User: What is the target, and where does the binder sit?

Model: The target is HscB from Armatimonadota, a co-chaperone in iron-sulfur protein assembly. A two-helix minibinder of 63 residues lies across a mostly helical site with both charged and nonpolar patches.

User: Here is the target: MRHLIHREVDPANDPIGARQSSPVSLTMPDPLQPLSSTASYFELLGVSVAADDAALTRRFHILSRLYHPDRWATADAETQTTALDSSALVNDAYRTLKDPFTRAEYLLRRERSTRPDDTKDSAAKPPQELFAQVLELQEALMEYQEARLDEEKATMARLRPTLEEAKGEFEAAYAGLADKLRALFARWDAGDDRETLLDELAGISGTRGYLRRVLTNLNGTLG

And the starting binder: MSREELLAQLREVMEQFARLMEEEREDAKESGDDNRWIDGPFFILIIRQYARLIQKLLRKLFR

Modelled complex:
Amino acid sequence: MRHLIHREVDPANDPIGARQSSPVSLTMPDPLQPLSSTASYFELLGVSVAADDAALTRRFHILSRLYHPDRWATADAETQTTALDSSALVNDAYRTLKDPFTRAEYLLRRERSTRPDDTKDSAAKPPQELFAQVLELQEALMEYQEARLDEEKATMARLRPTLEEAKGEFEAAYAGLADKLRALFARWDAGDDRETLLDELAGISGTRGYLRRVLTNLNGTLG
Amino acid sequence: MSREELLAQLREVMEQFARLMEEEREDAKESGDDNRWIDGPFFILIIRQYARLIQKLLRKLFR
Repeated sequence: MRHLIHREVDPANDPIGARQSSPVSLTMPDPLQPLSSTASYFELLGVSVAADDAALTRRFHILSRLYHPDRWATADAETQTTALDSSALVNDAYRTLKDPFTRAEYLLRRERSTRPDDTKDSAAKPPQELFAQVLELQEALMEYQEARLDEEKATMARLRPTLEEAKGEFEAAYAGLADKLRALFARWDAGDDRETLLDELAGISGTRGYLRRVLTNLNGTLG
Repeated sequence: MSREELLAQLREVMEQFARLMEEEREDAKESGDDNRWIDGPFFILIIRQYARLIQKLLRKLFR
């Protein structure tokens, strides 16, 4: 449900400045209502879980202008505080939802606070193929690092193409996670089973953390 | 490798390990407390990797 922007009449277009005089005359017919502290960020911005960047940016700009402190500079202190609090919340929502990974983490935290506790056993495990790839990589990486310390240049040269190929594969897998999240968000909006989607979401989030650390290790080693 | 070079390598290895642990801590903070991936086999592999590397460097330093 959309909050204060539903009417598209906003206090920015009602001329507080054009008609306003003293604070006493700021009793406008359009009351500023505080944003709900229990509403999700999706509800606060009036967007779906799968909202694209354009939709988020449009809603962010509309709400940012509505709650901008300059619009309420001549209002009473309570109204100014409400506008500041609402502006900060809109900024938090936008920053969180703009990135698919922080959006996913937010959705997980919000939904798990309301889920039955028996879902802990359904947490996704890493794909078996990914784990096997990392084990093979780990052996080559340790051999490479030890060769570097021993200044064994022939061993380093032999291993480097394998490590660079693995790095490229993990970089591609990491880059593909954002697309998997966007597809998951679309399935969420389509009404697919929430328990299944939350398990997949947790798995993607864990895989991202796993790949991030593998890539940090490779980059630090390969230089 | 000179003693100074070995000490520089030890510092670099410890900084790389610290960077990986800081990433782990940040991911755990963002994901909350029920992220089982933090305790998974990759964490064990990282610890094993850097322990071996540090042990090798220390043996070279104290020969």

How should I read the comparisons?

Model: All structures and effects here are computed predictions, untested by experiment. Each candidate is compared with the template, the best design so far. Residues numbered above 100 are the target's; the others mentioned are the binder's.

User: What does E23I+L57I do?

Model: It is predicted to strengthen binding and becomes the template. In the first helix, Glu23 gives up a salt bridge to Arg212 and a hydrogen bond to Thr216, while Ile23 rests against both and Arg213. The arginines' nonpolar stems may suit isoleucine. In the second helix, Ile57 touches Leu149 as leucine does. Neither mutation can be credited alone.

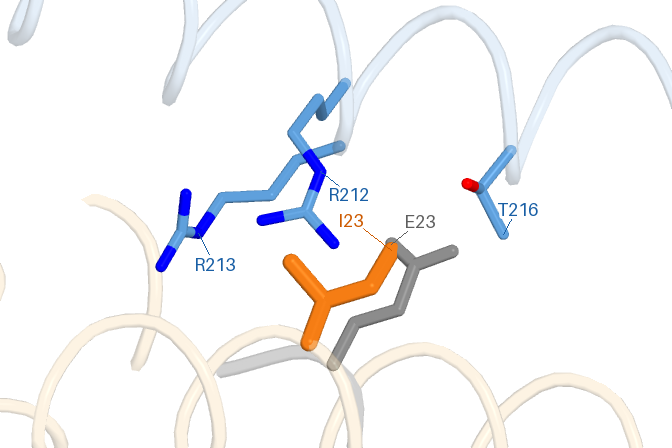
E23I beside target Arg212, Arg213 and Thr216, with the old side chain gray, the new one orange and target residues blue. Here and below, any dashes link polar atoms that lie close in one sampled model; the discussion ignores those that don't recur across predictions.

User: And Q16E+S31L?

Model: This pair is predicted to weaken binding. Gln16 hydrogen-bonds to the backbone of Gly220, whereas Glu16 pairs with Arg148 instead. Leu31 leans on Glu105, which serine only grazes, but neighboring Glu30 loses its links to Arg109 and Arg208. These polar losses may outweigh the gains.

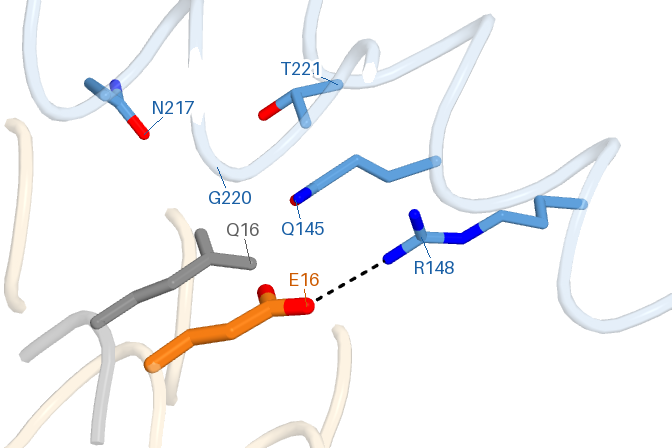
Q16E near target Arg148, Asn217 and Gly220.

User: What about Q16N+D27E?

Model: Binding is predicted to strengthen, and both mutations are carried forward. The shorter Asn16 keeps the hydrogen bond to Gly220. Glu27 retains aspartate's salt bridges to Arg212 and Arg213 and adds Arg208, plausibly through its longer reach. Elsewhere, Gln9 and Glu12 gain polar contacts with Arg148, so the benefit may be spread along the first helix.

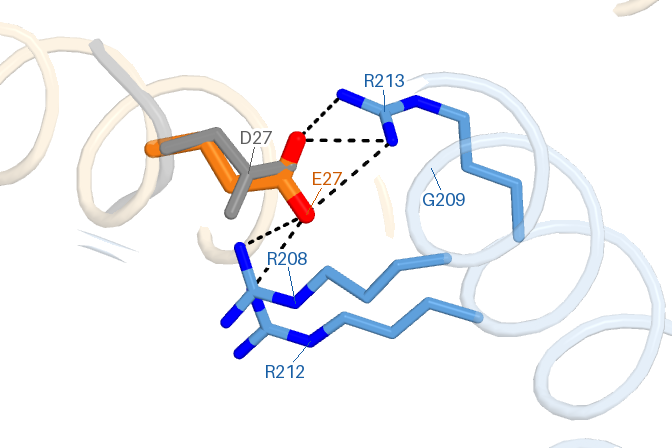
D27E with target Arg208, Arg212 and Arg213, the old binder laid onto the new pose.

User: How does K29Q+I57F fare?

Model: Predicted binding is about the same, so the template stays. Neither lysine nor glutamine at position 29 holds a lasting contact with the target, and Phe57 meets Leu149 just as Ile57 does. The larger ring finds no new partner.

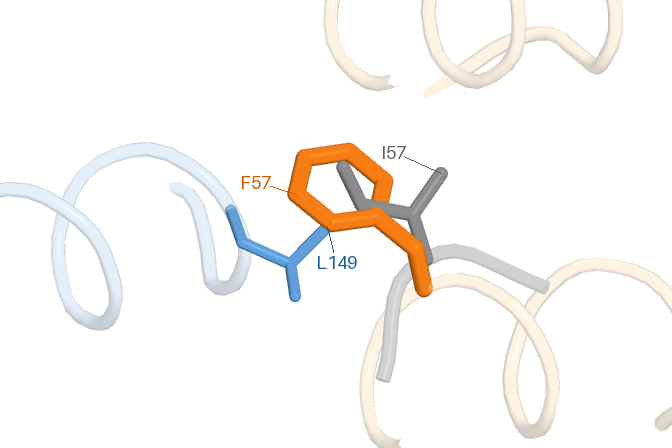
I57F beside target Leu149.

User: What happens with N16Q+F42K?

Model: It is predicted to weaken binding greatly. Phe42, in the second helix, nestles against Val134, Tyr210 and Arg213; Lys42 lies against Phe131 instead, and the binder shifts. Gln16 bonds to Gln145 and Thr221 rather than Gly220, while Ile23 loses Arg212 and Thr216. Since earlier templates carry Gln16, the likelier cause is a charge placed at a largely nonpolar patch beside an arginine.

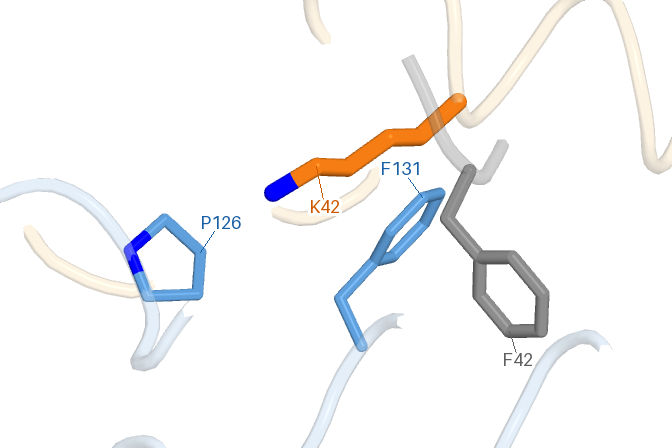
F42K with target Pro126 and Phe131, the old binder laid onto the new pose.

User: And E27F+I46T+I57S?

Model: Together they are predicted to weaken binding. Phe27 lies against Gly209 and Arg213 but cannot form glutamate's salt bridges. Thr46 loses isoleucine's contact with Arg213, and Ser57 hardly reaches Leu149. Both lost charge pairing and reduced nonpolar contact could contribute.

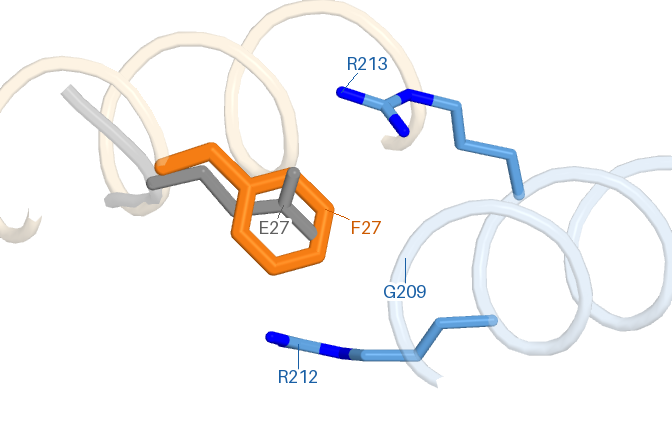
E27F with target Gly209, Arg212 and Arg213, the old binder laid onto the new pose.

User: What does Q9V+L20Q+F42L do?

Model: This candidate is predicted to strengthen binding and takes over as the template. Where Leu20 simply rests on Arg213 and Thr216, Gln20 hydrogen-bonds to Asn217 and the backbone of Arg213. Leu42 keeps phenylalanine's partners, suggesting that this patch needs no aromatic ring. Val9 still touches Arg148, though without glutamine's hydrogen bond or its contact with Leu149. Gln20's bonds are a plausible source of the gain, but no candidate isolates them.

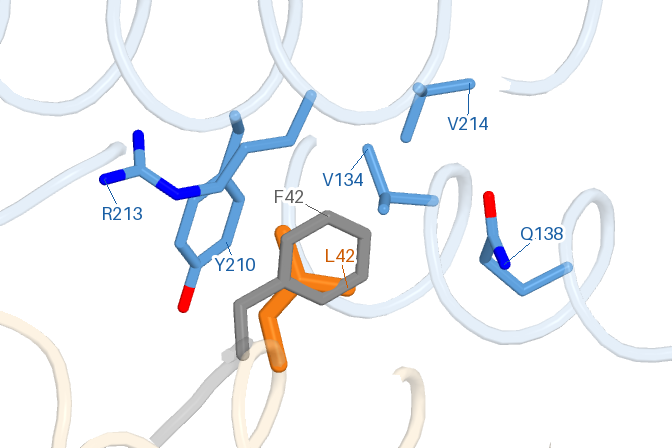
F42L among target Val134, Tyr210 and Arg213.

User: How about E27N+L53H?

Model: Binding is predicted to weaken. Neutral Asn27 hydrogen-bonds to the backbone of Gly209, probably a poor exchange for salt bridges to the arginine cluster. In the second helix, His53 keeps leucine's contact with Gln145 but trades Met142 for Leu149, which may also matter.

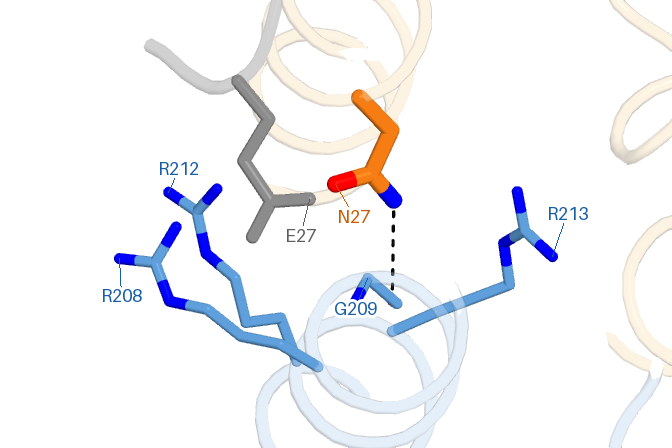
E27N near target Arg208, Gly209, Arg212 and Arg213.

User: And E24Q+E27Y?

Model: These mutations are also predicted to weaken binding. Gln24 replaces a salt bridge to Arg213 with a hydrogen bond. Tyr27 bonds to the backbone of Gly209 and leans on Arg212, without glutamate's ionic contacts. Both remove negative charge facing the arginines, the likely cost.

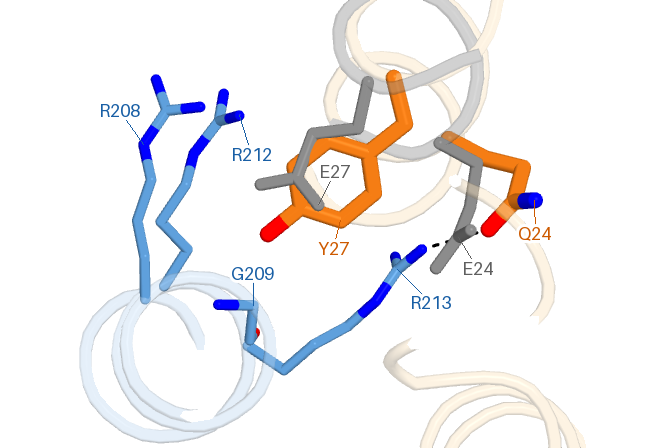
E27Y and E24Q near target Arg208, Gly209, Arg212 and Arg213.

User: What comes of M1V+I57Y?

Model: It is predicted to weaken binding sharply. At the binder's tip, Val1 keeps the backbone hydrogen bond to Glu151 but loses methionine's contact with Leu149. Tyr57 still touches Leu149, while Lys56 switches from Asp150 to Glu146 and Arg52 leaves Met142. These modest rearrangements do not readily explain so large a drop.

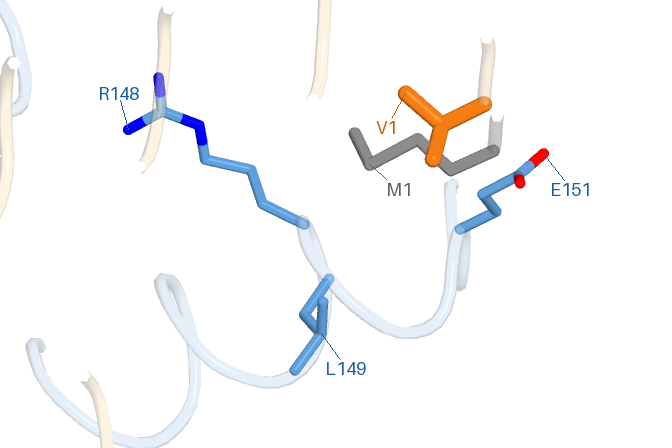
M1V beside target Arg148, Leu149 and Glu151.

User: What about I46V+K60D?

Model: The pair is predicted to weaken binding. Lys60, near the second helix's end, touches Leu149 and forms a salt bridge with Asp150. Asp60 instead puts a negative charge beside that acid, so repulsion is a likely cause. Position 46 only skims the target here, as either isoleucine or valine.

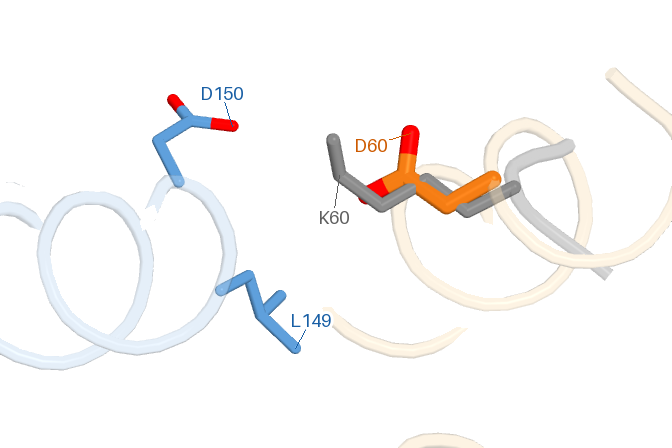
K60D beside target Leu149 and Asp150.

User: How does E12V+L45Q+I57T fare?

Model: Binding is predicted to weaken greatly. Val12 cannot keep glutamate's salt bridge to Arg148, and polar Gln45 gives up leucine's fit against Gln138. Thr57 remains on Leu149. Met1 and Val9 also lose contacts, as does Gln20 with Asn217, suggesting that both helices loosen.

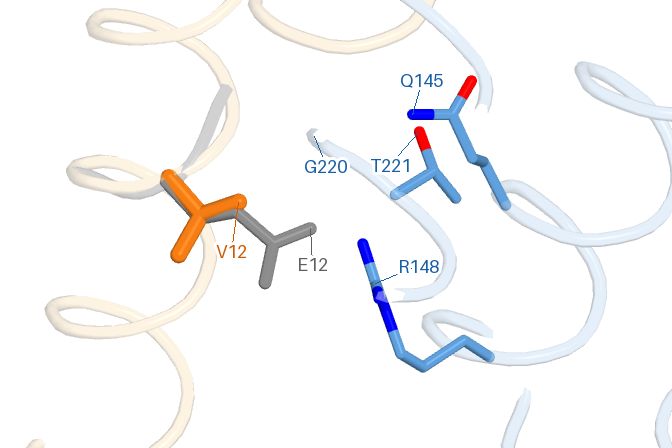
E12V near target Gln145, Arg148 and Gly220.

User: And N16F+I57M?

Model: This candidate is predicted to weaken binding by a wide margin. Phe16 covers Gly220 and Thr221, but its ring cannot supply asparagine's hydrogen bond to the target backbone. Met57 keeps the Leu149 contact, while Met1 loses it and Gln49 loses contacts with Gln138. The missing hydrogen bonds may explain part of the drop.

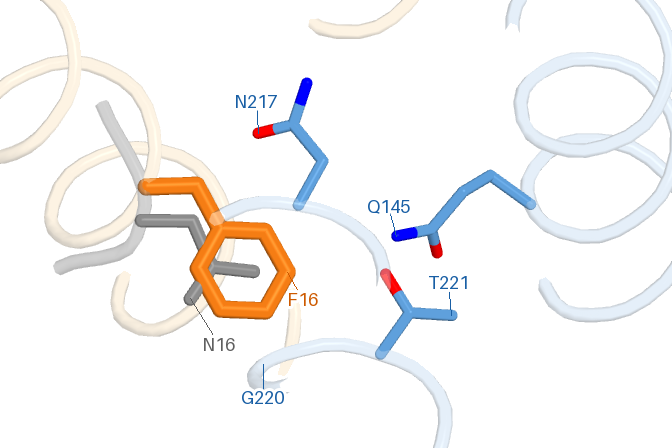
N16F near target Asn217, Gly220 and Thr221.

User: What does V9A+S31D do?

Model: It is predicted to weaken binding. Ala9 seems too small to reach Arg148 as valine does. Asp31 loses serine's backbone hydrogen bond to Arg109 and finds no stable partner. The salt bridges from Glu27 to Arg213 and from Arg36 to Glu105 also disappear. An added acid evidently does not always pair with a nearby arginine.

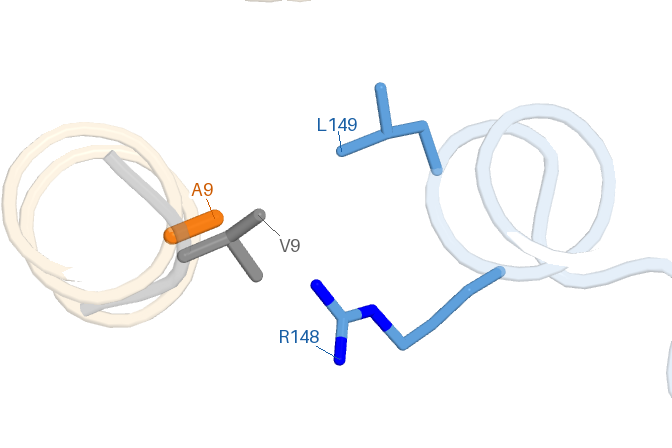
V9A beside target Arg148 and Leu149.

User: What about E30D+Y50S?

Model: Predicted binding is essentially unchanged, and the template stays. Asp30 keeps glutamate's contacts with Thr102 and Arg109 but not its salt bridge to Arg208. Ser50 loses tyrosine's packing and hydrogen bond with Asn217. These contacts may be dispensable because Glu27 and Gln20 engage the same target residues.

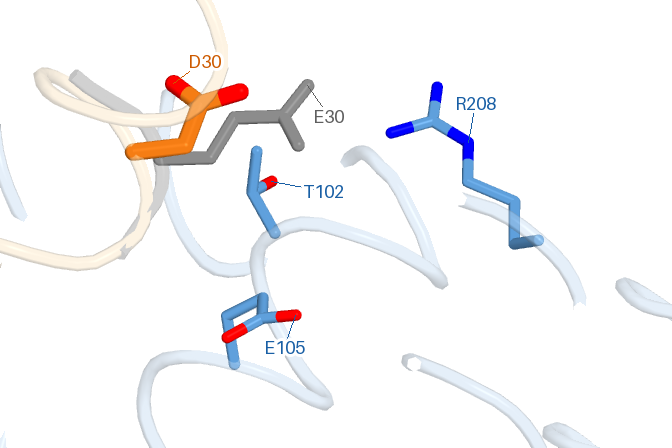
E30D near target Thr102, Glu105 and Arg208.

User: Which design is best overall?

Model: The template carrying Q9V+Q16N+L20Q+E23I+D27E+F42L+L57I. Together these mutations are predicted to strengthen binding greatly over the start, and the interface is modelled with confidence.

Its sequence is: MSREELLAVLREVMENFARQMEIEREEAKESGDDNRWIDGPLFILIIRQYARLIQKILRKLFR

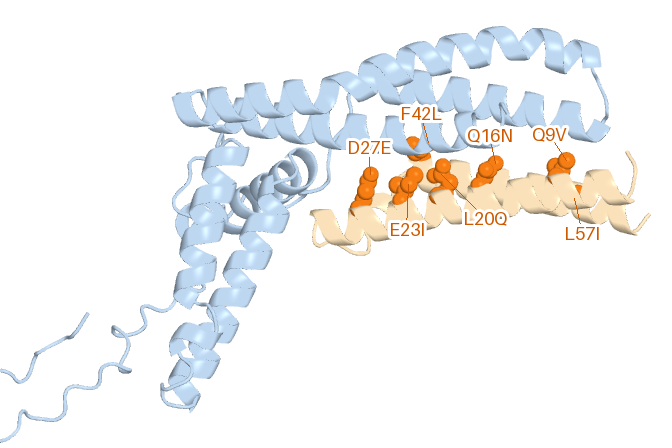
The final complex, with the target pale blue, the binder pale orange and side chains that differ from the start as orange spheres.

User: What does this target want from a binder?

Model: The mutations come in groups, so single-position preferences are inferences. Along the first helix, the predictions favor acids facing arginines: Glu24, Glu26 and especially Glu27 at the cluster of Arg208, Arg212 and Arg213, and Glu12 at Arg148. They favor hydrogen-bonding amides between those acids, Asn16 for Gly220 and Gln20 for Arg213 and Asn217, with branched Val9 and Ile23 lying against arginines.

Along the second helix, they favor nonpolar side chains: Leu42 at Val134 and Tyr210, Leu45 at Gln138, Leu53 at Met142, and Ile57 alongside Met1 at Leu149. Gln49 hydrogen-bonds to Gln138, while basic Arg52, Lys56 and Lys60 complement the acidic Glu146 and Asp150. Positions 29, 30 and 50 appear more tolerant, and 57 accepts phenylalanine.

The predictions argue against a neutral residue at 27, lysine at 42, an acid at 60, and an acid or aromatic ring at 16. They also disfavor changes that give up the contacts around Arg148 and Leu149.